# Point mutations in a minibinder against an anti-sigma factor antagonist

The target was an anti-sigma factor antagonist from Actinomycetes, possibly a single domain of the full protein.

Target sequence: MPDGLGITIETAPGAPVRVTLAGRFDVAEAPRVREAVLQGPAAAAPHLVIDLNAVTFLDSAGLAVLARARRDRALTGASLVLVRPVAEDALRIFRLTRFEDLFTMVDREEAP

The site was mostly helical. It combined small residues (Ser60, Ala61, Ala64) with larger hydrophobic ones (Val27, Leu63, Leu96, Phe99, Leu102) and several arginines, including Arg34, Arg70 and the loop residue Arg98.

Starting binder sequence: MRNETKAEKRDIMIEFLFTILETSIEHQEKQIKKGAKESPALYKRASKKYKQLKKIKADFQAKVDKGPELVTSKDLKSVENQIIAALNSN

The predicted pose of the binder on its target:
Amino acid sequence: MPDGLGITIETAPGAPVRVTLAGRFDVAEAPRVREAVLQGPAAAAPHLVIDLNAVTFLDSAGLAVLARARRDRALTGASLVLVRPVAEDALRIFRLTRFEDLFTMVDREEAP
Amino acid sequence: MRNETKAEKRDIMIEFLFTILETSIEHQEKQIKKGAKESPALYKRASKKYKQLKKIKADFQAKVDKGPELVTSKDLKSVENQIIAALNSN
């Protein structure tokens, strides 16, 4: 809970793979998230949801992981949906870079 | 409980900053094409951002080419700040 990041991967037949992140998504944790979303069942799935709702901080390293996931999935026609973070310290990097326009972002209520 | 070394964190951050730069440049290329068809204002803004981002990428690449071990935390923060500034320019 303190300064770490919780990563949960949920799979179910006929459903998107859902990777839920809780806590700080920064340079220290980015390699773990990269493995979770760019490899294994998430990478293989035609539909991926990355849930950022409980992310409390996100920096350029975290954003780069998301940008790489977007690019890889665009190349194969796989979908990527981000659930919008609520914390200002997580939203700021999206606004400063204008990257929210590059992603399909939904509020938690609308997430699949 | 593993901790990345300072060198490992540096190398990861170099890769991530290039990813952000390349993604941003690609986006501005698309915006330039859209602006050329639909909006002179968009064309001008996207072209300016594109040129700024290309310069940041070239300068950072030159620094990394001299030796990744010579890239400092201050350098990495500076590149990040430059990218953010370019993307928020008018």
């Amino acid at each position: 809970m303190p300064d770490g990041l919780g990563i949960t991967i949920e799979t179910a037949p006929g459903a998107p793979v859902r990777v839920t992140l809780a806590g700080r998504f920064d340079v220290a944790e980015a390699p773990r998230v990269r493995e979770a979303v760019l490899q294994g069942p998430a990478a293989a799935a035609p539909h991926l949801v990355i849930d950022l709702n409980a992310v409390t901080f996100l920096d350029s390293a975290g954003l780069a992981v998301l940008a790489r996931a977007r690019r890889d999935r665009a190349l194969t026609g796989a979908s990527l949906v981000l659930v919008r973070p609520v914390a200002e310290d997580a939203l700021r990097i999206f606004r400063l870079t204008r990257f929210e326009d590059l992603f399909t972002m939904v509020d938690r209520e609308e997430a699949p | 409980m593993r901790n990345e070394t300072k060198a490992e964190k540096r190398d990861i951050m170099i890769e991530f900053l290039f990813t952000i730069l390349e993604t941003s440049i690609e986006h501005q290329e698309k915006q330039i094409k859209k602006g050329a068809k639909e909006s002179p204002a968009l064309y001008k803004r996207a072209s300016k951002k594109y040129k700024q981002l290309k310069k940041i990428k070239a300068d950072f690449q030159a620094k990394v080419d001299k030796g990744p071990e010579l890239v400092t935390s201050k350098d990495l923060k500076s590149v990040e700040n430059q990218i953010i500034a370019a993307l928020n320019s008018n």

This 90-residue minibinder met the target mainly through helices 1 and 3. Each design below added one mutation to the best design so far. None was made or tested in a laboratory, so all structures and effects on binding are predictions.

Design 1. N88F put phenylalanine in place of Asn88, a residue of binder helix 3 that hydrogen-bonded to the backbone of target Leu96. The mutation appeared highly detrimental to predicted binding. The binder could not be placed reliably on the target, perhaps because the ring was bulky and could not supply that hydrogen bond.

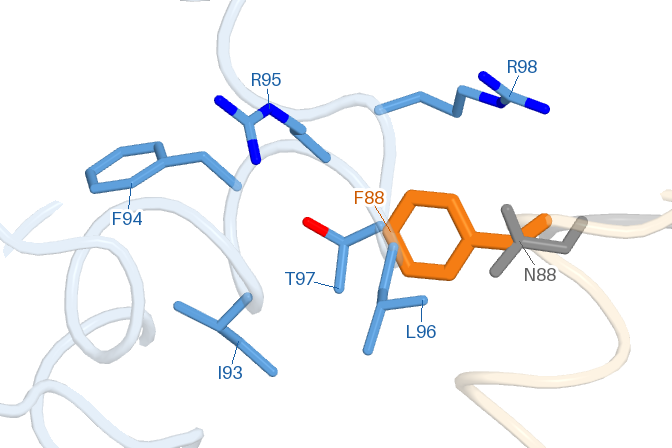
N88F laid onto the earlier design's pose near target Leu96, Thr97 and Arg98, with the old side chain gray, the new one orange and target residues blue. The close-ups each come from a single predicted structure, whose polar contacts are dashed; the text goes by what most predictions agree on, which may be fewer bonds.

Design 2. N88Y replaced the same asparagine, the partner of the target's Leu96 backbone, with tyrosine. Under this mutation, modelled binding was far worse than for the starting design. No dependable binding arrangement emerged. Tyrosine can donate a hydrogen bond, but its hydroxyl probably lay too far out to stand in for the short amide.

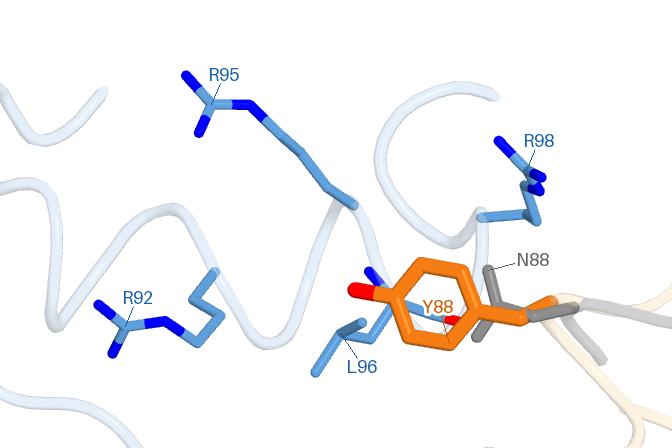
N88Y overlaid on the earlier design's pose, with target Arg92, Arg95, Leu96 and Arg98.

Design 3. L87Y changed the neighboring Leu87 of binder helix 3, which rested against target Thr97. With the binder modified in this way, its predicted affinity fell steeply. Its position on the target became uncertain, and a plausible reason was a lack of room for a large, rigid ring beside Thr97.

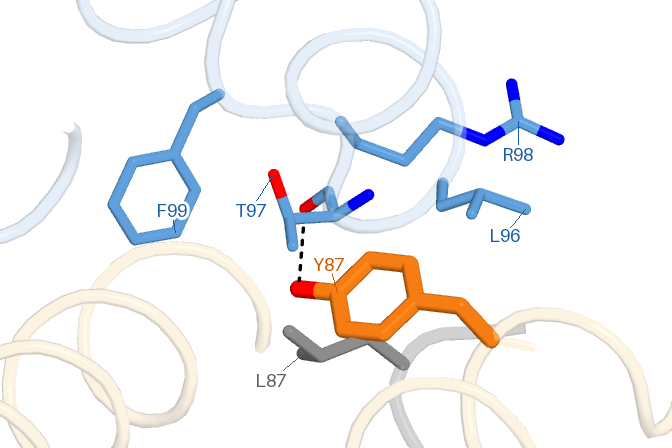
L87Y beside target Leu96, Thr97, Arg98 and Phe99.

Design 4. E4F placed phenylalanine in the binder's N-terminal loop, where Glu4 only grazed target Ala28 and Pro31. The mutation appeared inconsequential for predicted binding, and the starting design was retained. Phe4 lay against target Pro31, but this contact at the edge of the interface seemed to add little.

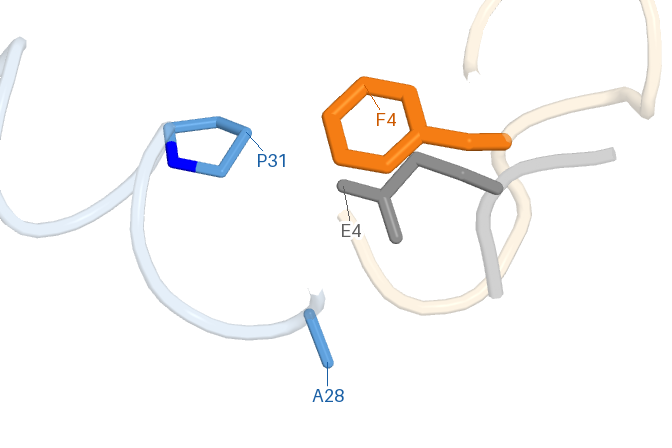
E4F with target Ala28 and Pro31.

Design 5. L87V shortened the binder leucine that touched target Thr97. Under this mutation, computed binding was better, and the variant became the best design so far. Val87 still touched Thr97, so the contacts alone did not explain the gain. Taken with the tyrosine result, it suggested that a compact hydrophobic side chain fitted this spot more easily.

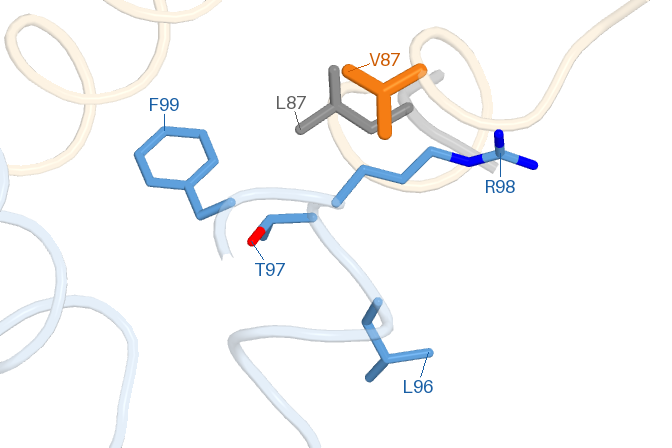
L87V next to target Leu96, Thr97, Arg98 and Phe99.

Design 6. I20L, made with Val87 now in place, altered an isoleucine of binder helix 1 that sat against target Leu63, Ala64 and Phe99. The change lowered the expected affinity. Leu20 kept those partners and reached target Ser60 too, but binder Met13 lost contact with target Val27, as did binder Thr19 with target Ala64. Moving the side chain's branch point may have shifted how the helix was seated.

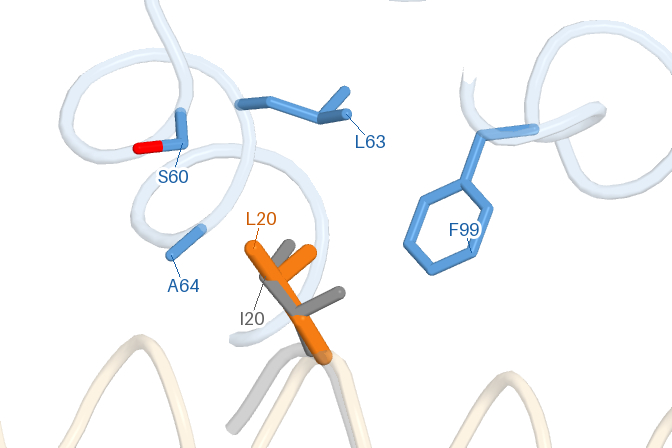
I20L among target Ser60, Leu63, Ala64 and Phe99.

Design 7. I84Q introduced glutamine into binder helix 3, where Ile84 leaned on target Leu96. It appeared severely detrimental to modelled binding. No trustworthy complex was obtained. A polar amide was presumably a poor replacement for the hydrocarbon that had covered the target leucine.

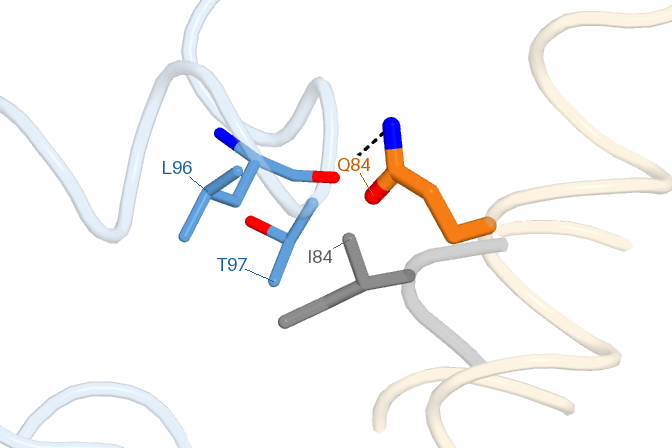
I84Q with target Leu96 and Thr97.

Design 8. N88D exchanged an amide for a carboxylate at binder Asn88, which in the best design so far hydrogen-bonded to target Arg98 as well as to the Leu96 backbone. Under this mutation, predicted binding was far worse, and the binder had no well-defined placement. Aspartate is about the size of asparagine and can pair with arginine, but its charged side chain cannot donate a hydrogen bond. That pointed to the backbone bond as the likely loss.

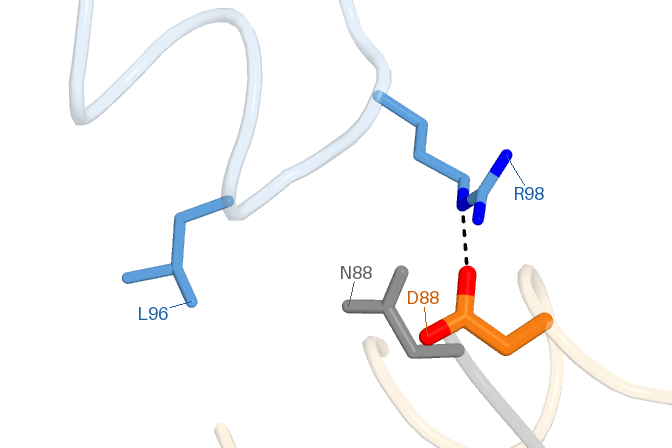
N88D with target Leu96 and Arg98.

Design 9. N88Y was applied to the binder carrying Val87, replacing the asparagine bonded to target Leu96 and Arg98. With this modification, computed affinity dropped sharply. As in design 2, the complex could not be modelled with confidence, so a smaller neighbor at binder position 87 apparently did not make tyrosine acceptable.

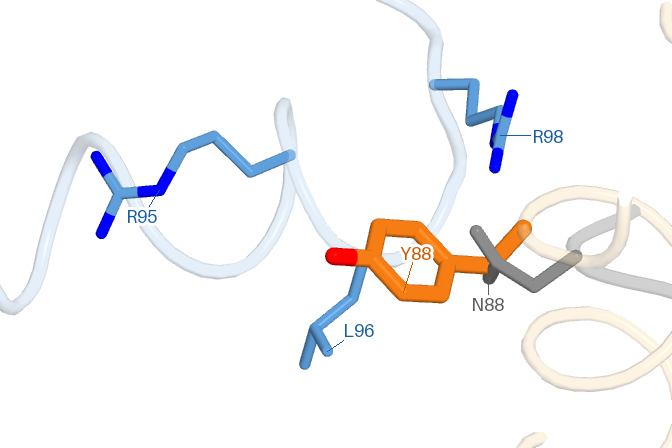
N88Y superimposed on the earlier design's pose, near target Arg95, Leu96 and Arg98.

Design 10. E26Q removed the charge from Glu26 of binder helix 1, which formed a salt bridge with target Arg71. The mutation appeared strongly detrimental to predicted binding. It left no reliable structure to inspect. Since glutamine nearly matches glutamate in shape, the negative charge near target Arg70 and Arg71 was probably what mattered.

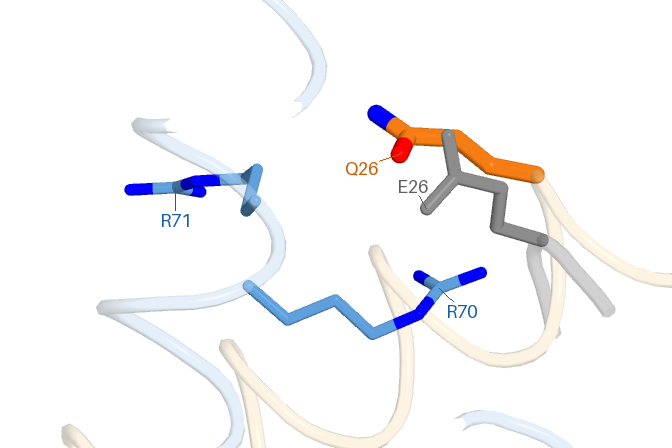
E26Q with target Arg70 and Arg71.

Design 11. E4L put leucine at the binder loop position where glutamate brushed target Ala28 and Pro31. Under this mutation, modelled binding was better, and Leu4 was carried forward with Val87. Leu4 settled against target Ala28. Elsewhere, binder Glu22 formed a salt bridge with target Arg71, and binder Val87 reached target Arg98. Because phenylalanine had made no real difference here, the gain probably depended on leucine's shape as well as its nonpolar character.

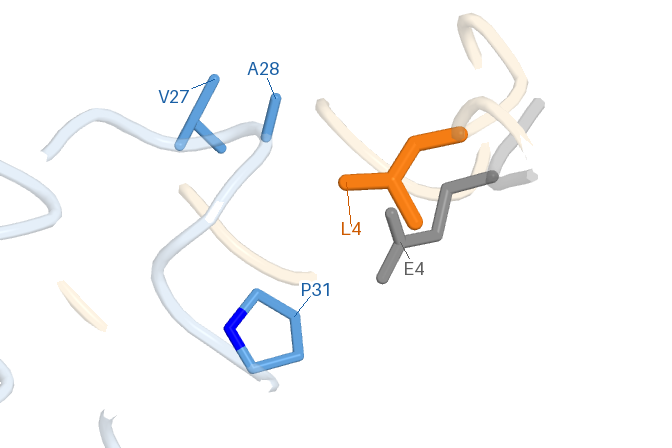
E4L beside target Val27, Ala28 and Pro31.

Design 12. K57R swapped one positive side chain for another in binder helix 2, where Lys57 had no lasting contact with the target. Predicted affinity held steady through this change, which was not kept. Arg57 also found no regular partner. Binder Glu15 gained a salt bridge to target Arg68 while binder Glu22 lost its bridge to target Arg71, changes that may have been minor or may have cancelled out.

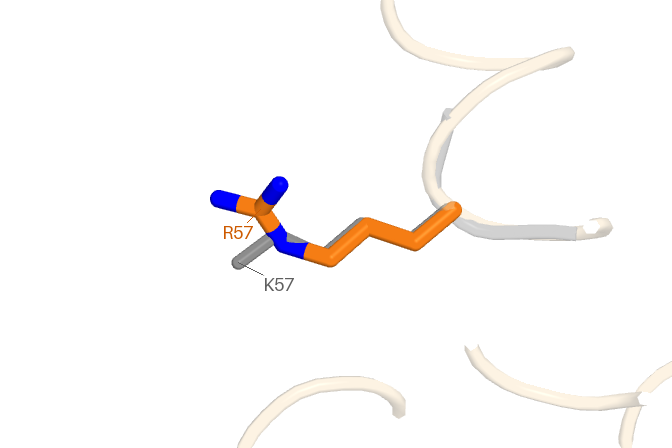
K57R, with no target residue near enough to be drawn.

Design 13. N88S gave the binder a smaller polar residue where Asn88 hydrogen-bonded to the target's Leu96 backbone and Arg98. It appeared detrimental to computed binding. The complex was still defined, unlike with the earlier replacements at this position, but Ser88 made only glancing contact with either partner, and binder Val87 lost touch with Arg98. Serine was probably small enough to fit but too short to make the same bonds.

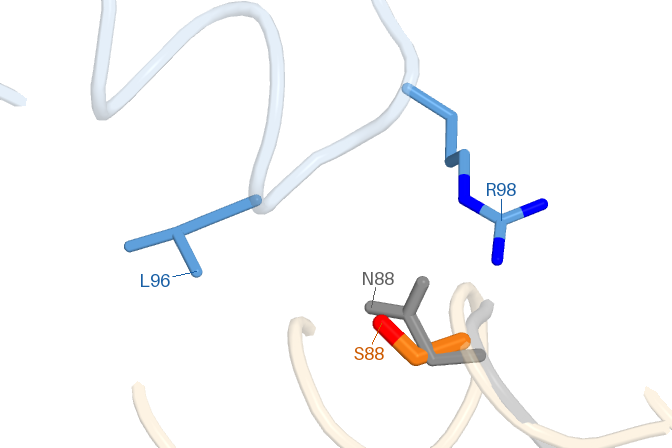
N88S with target Leu96 and Arg98.

Design 14. V87M lengthened the binder side chain that lay against target Thr97 and Arg98. Under this mutation, binding was predicted to be worse. Despite its length, Met87 scarcely met either residue, and the salt bridge from binder Glu22 to target Arg71 disappeared. As with leucine and tyrosine, the longer side chain seemed to suit this surface less well than valine.

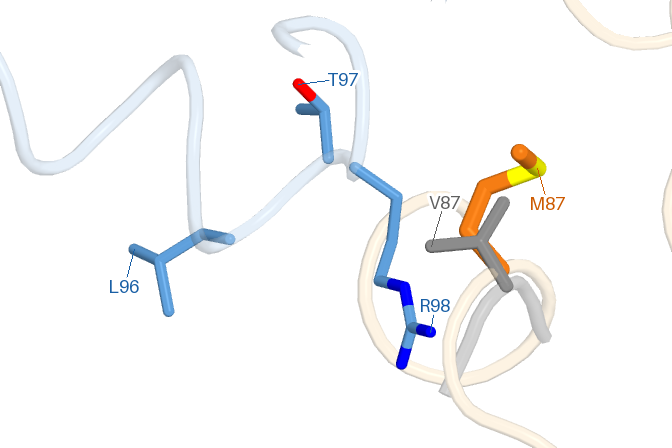
V87M near target Leu96, Thr97 and Arg98.

Design 15. I20P placed proline in the middle of binder helix 1, where Ile20 contacted target Leu63, Ala64 and Phe99. The modification greatly reduced the expected affinity, and no credible docking arrangement remained. Proline lacks the backbone NH that a helix uses for hydrogen bonding, so it likely distorted the helix besides removing isoleucine's close fit.

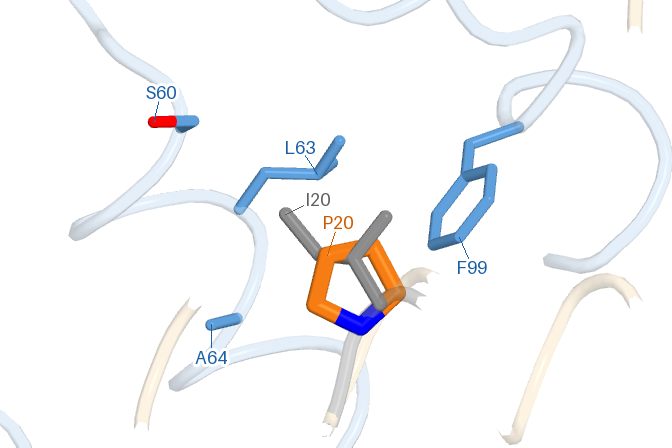
I20P laid onto the earlier design's pose, among target Ser60, Leu63, Ala64 and Phe99.

Design 16. F16W enlarged the ring of Phe16 in binder helix 1, which touched target Ala30, Ala61, Ala64 and Val65. It appeared detrimental to predicted binding. Trp16 traded Ala30 for target Arg34, while binder Met1 came away from target Arg32 and binder Val87 from target Arg98. These distant losses suggested that the extra bulk had nudged the binder out of position.

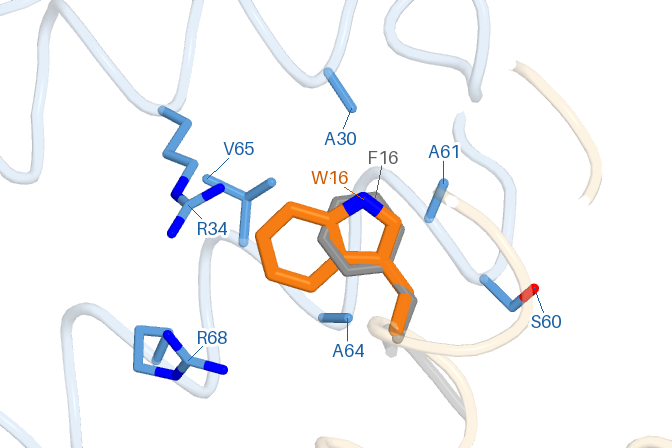
F16W with nearby target residues, including Ala30, Arg34, Ala61, Ala64 and Val65.

Design 17. T23K introduced lysine into binder helix 1, where Thr23 rested on target Phe99. Under this mutation, modelled binding was far worse. The binder's placement was too uncertain to show new contacts. A long, positive side chain was probably ill suited both to the hydrophobic surface and to the target's nearby Arg70 and Arg71.

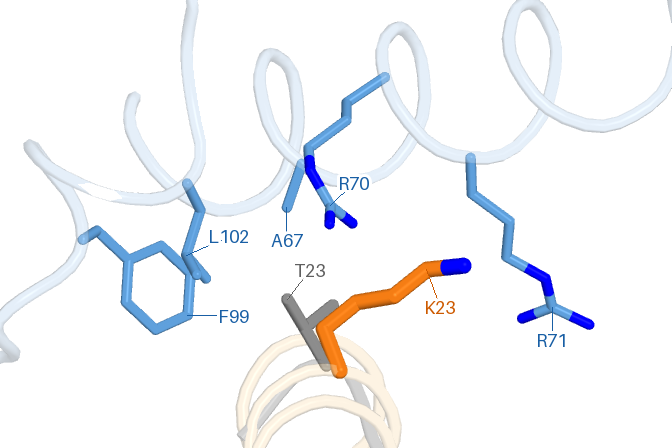
T23K overlaid on the earlier design's pose, with target Ala67, Arg70, Arg71, Phe99 and Leu102.

Design 18. F16A reduced binder Phe16, which touched target Ala30, Ala61, Ala64 and Val65, to a methyl side chain. With this change, predicted affinity rose greatly, and the mutation was kept. Ala16 touched only Ala61. Binder Ile12 gained contact with target Pro31, while binder Glu22 lost its salt bridge to target Arg71. The contacts did not readily account for so large a gain. With tryptophan worse and alanine much better, one reading was that a large side chain here kept helix 1 from settling against the target.

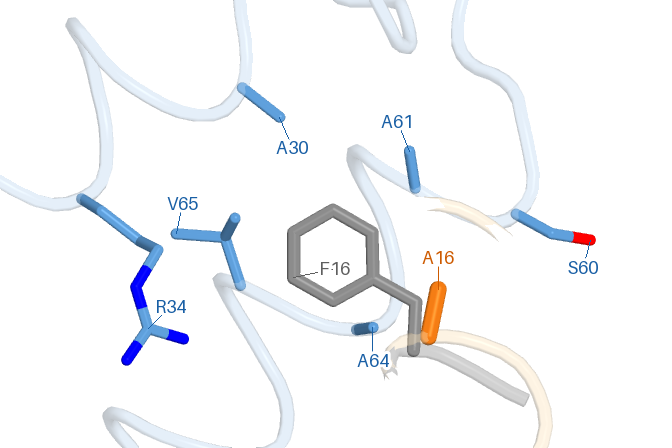
F16A among target Ala30, Arg34, Ser60, Ala61, Ala64 and Val65.

Design 18 was the best overall. It carried L87V, E4L and F16A, and its predicted binding was far better than that of the starting design.

Final binder sequence: MRNLTKAEKRDIMIEALFTILETSIEHQEKQIKKGAKESPALYKRASKKYKQLKKIKADFQAKVDKGPELVTSKDLKSVENQIIAAVNSN

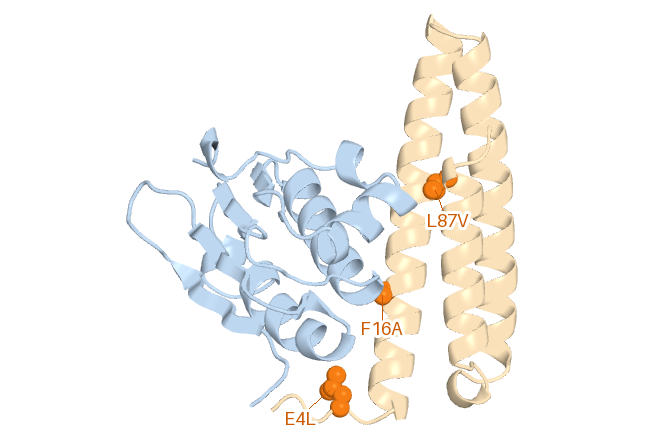
The whole final complex, with the target pale blue, the binder pale orange and the side chains changed by E4L, F16A and L87V as orange spheres.

The final interface was modelled with confidence. On binder helix 1, the predictions favored a small residue at position 16, facing target Ala61, and isoleucine at position 20, against target Ser60, Leu63, Ala64 and Phe99. They also favored threonine over lysine at position 23, on target Phe99, and a negative charge at position 26, which paired with target Arg70 in the final complex. In the binder's N-terminal loop, leucine was the best residue tried at position 4, beside target Ala28 and Pro31.

On binder helix 3, the predictions favored hydrophobic Ile84 on target Leu96, compact Val87 on target Thr97 and Arg98, and Asn88, whose amide bonded to the target's Leu96 backbone and Arg98. Other contacts, such as binder Glu15 with target Arg34 and binder Glu80 with target Ser60, were never probed by mutation, so their importance remained unknown.

The changes to avoid in the binder, according to the predictions, were aromatic bulk at positions 16, 87 and 88, methionine at 87, and aspartate or serine at 88. Leucine or proline at 20, lysine at 23, and glutamine at 26 or 84 were also disfavored. Overall, the models favored compact side chains that matched the target's surface, with the amide at 88 and the acid at 26 preserved.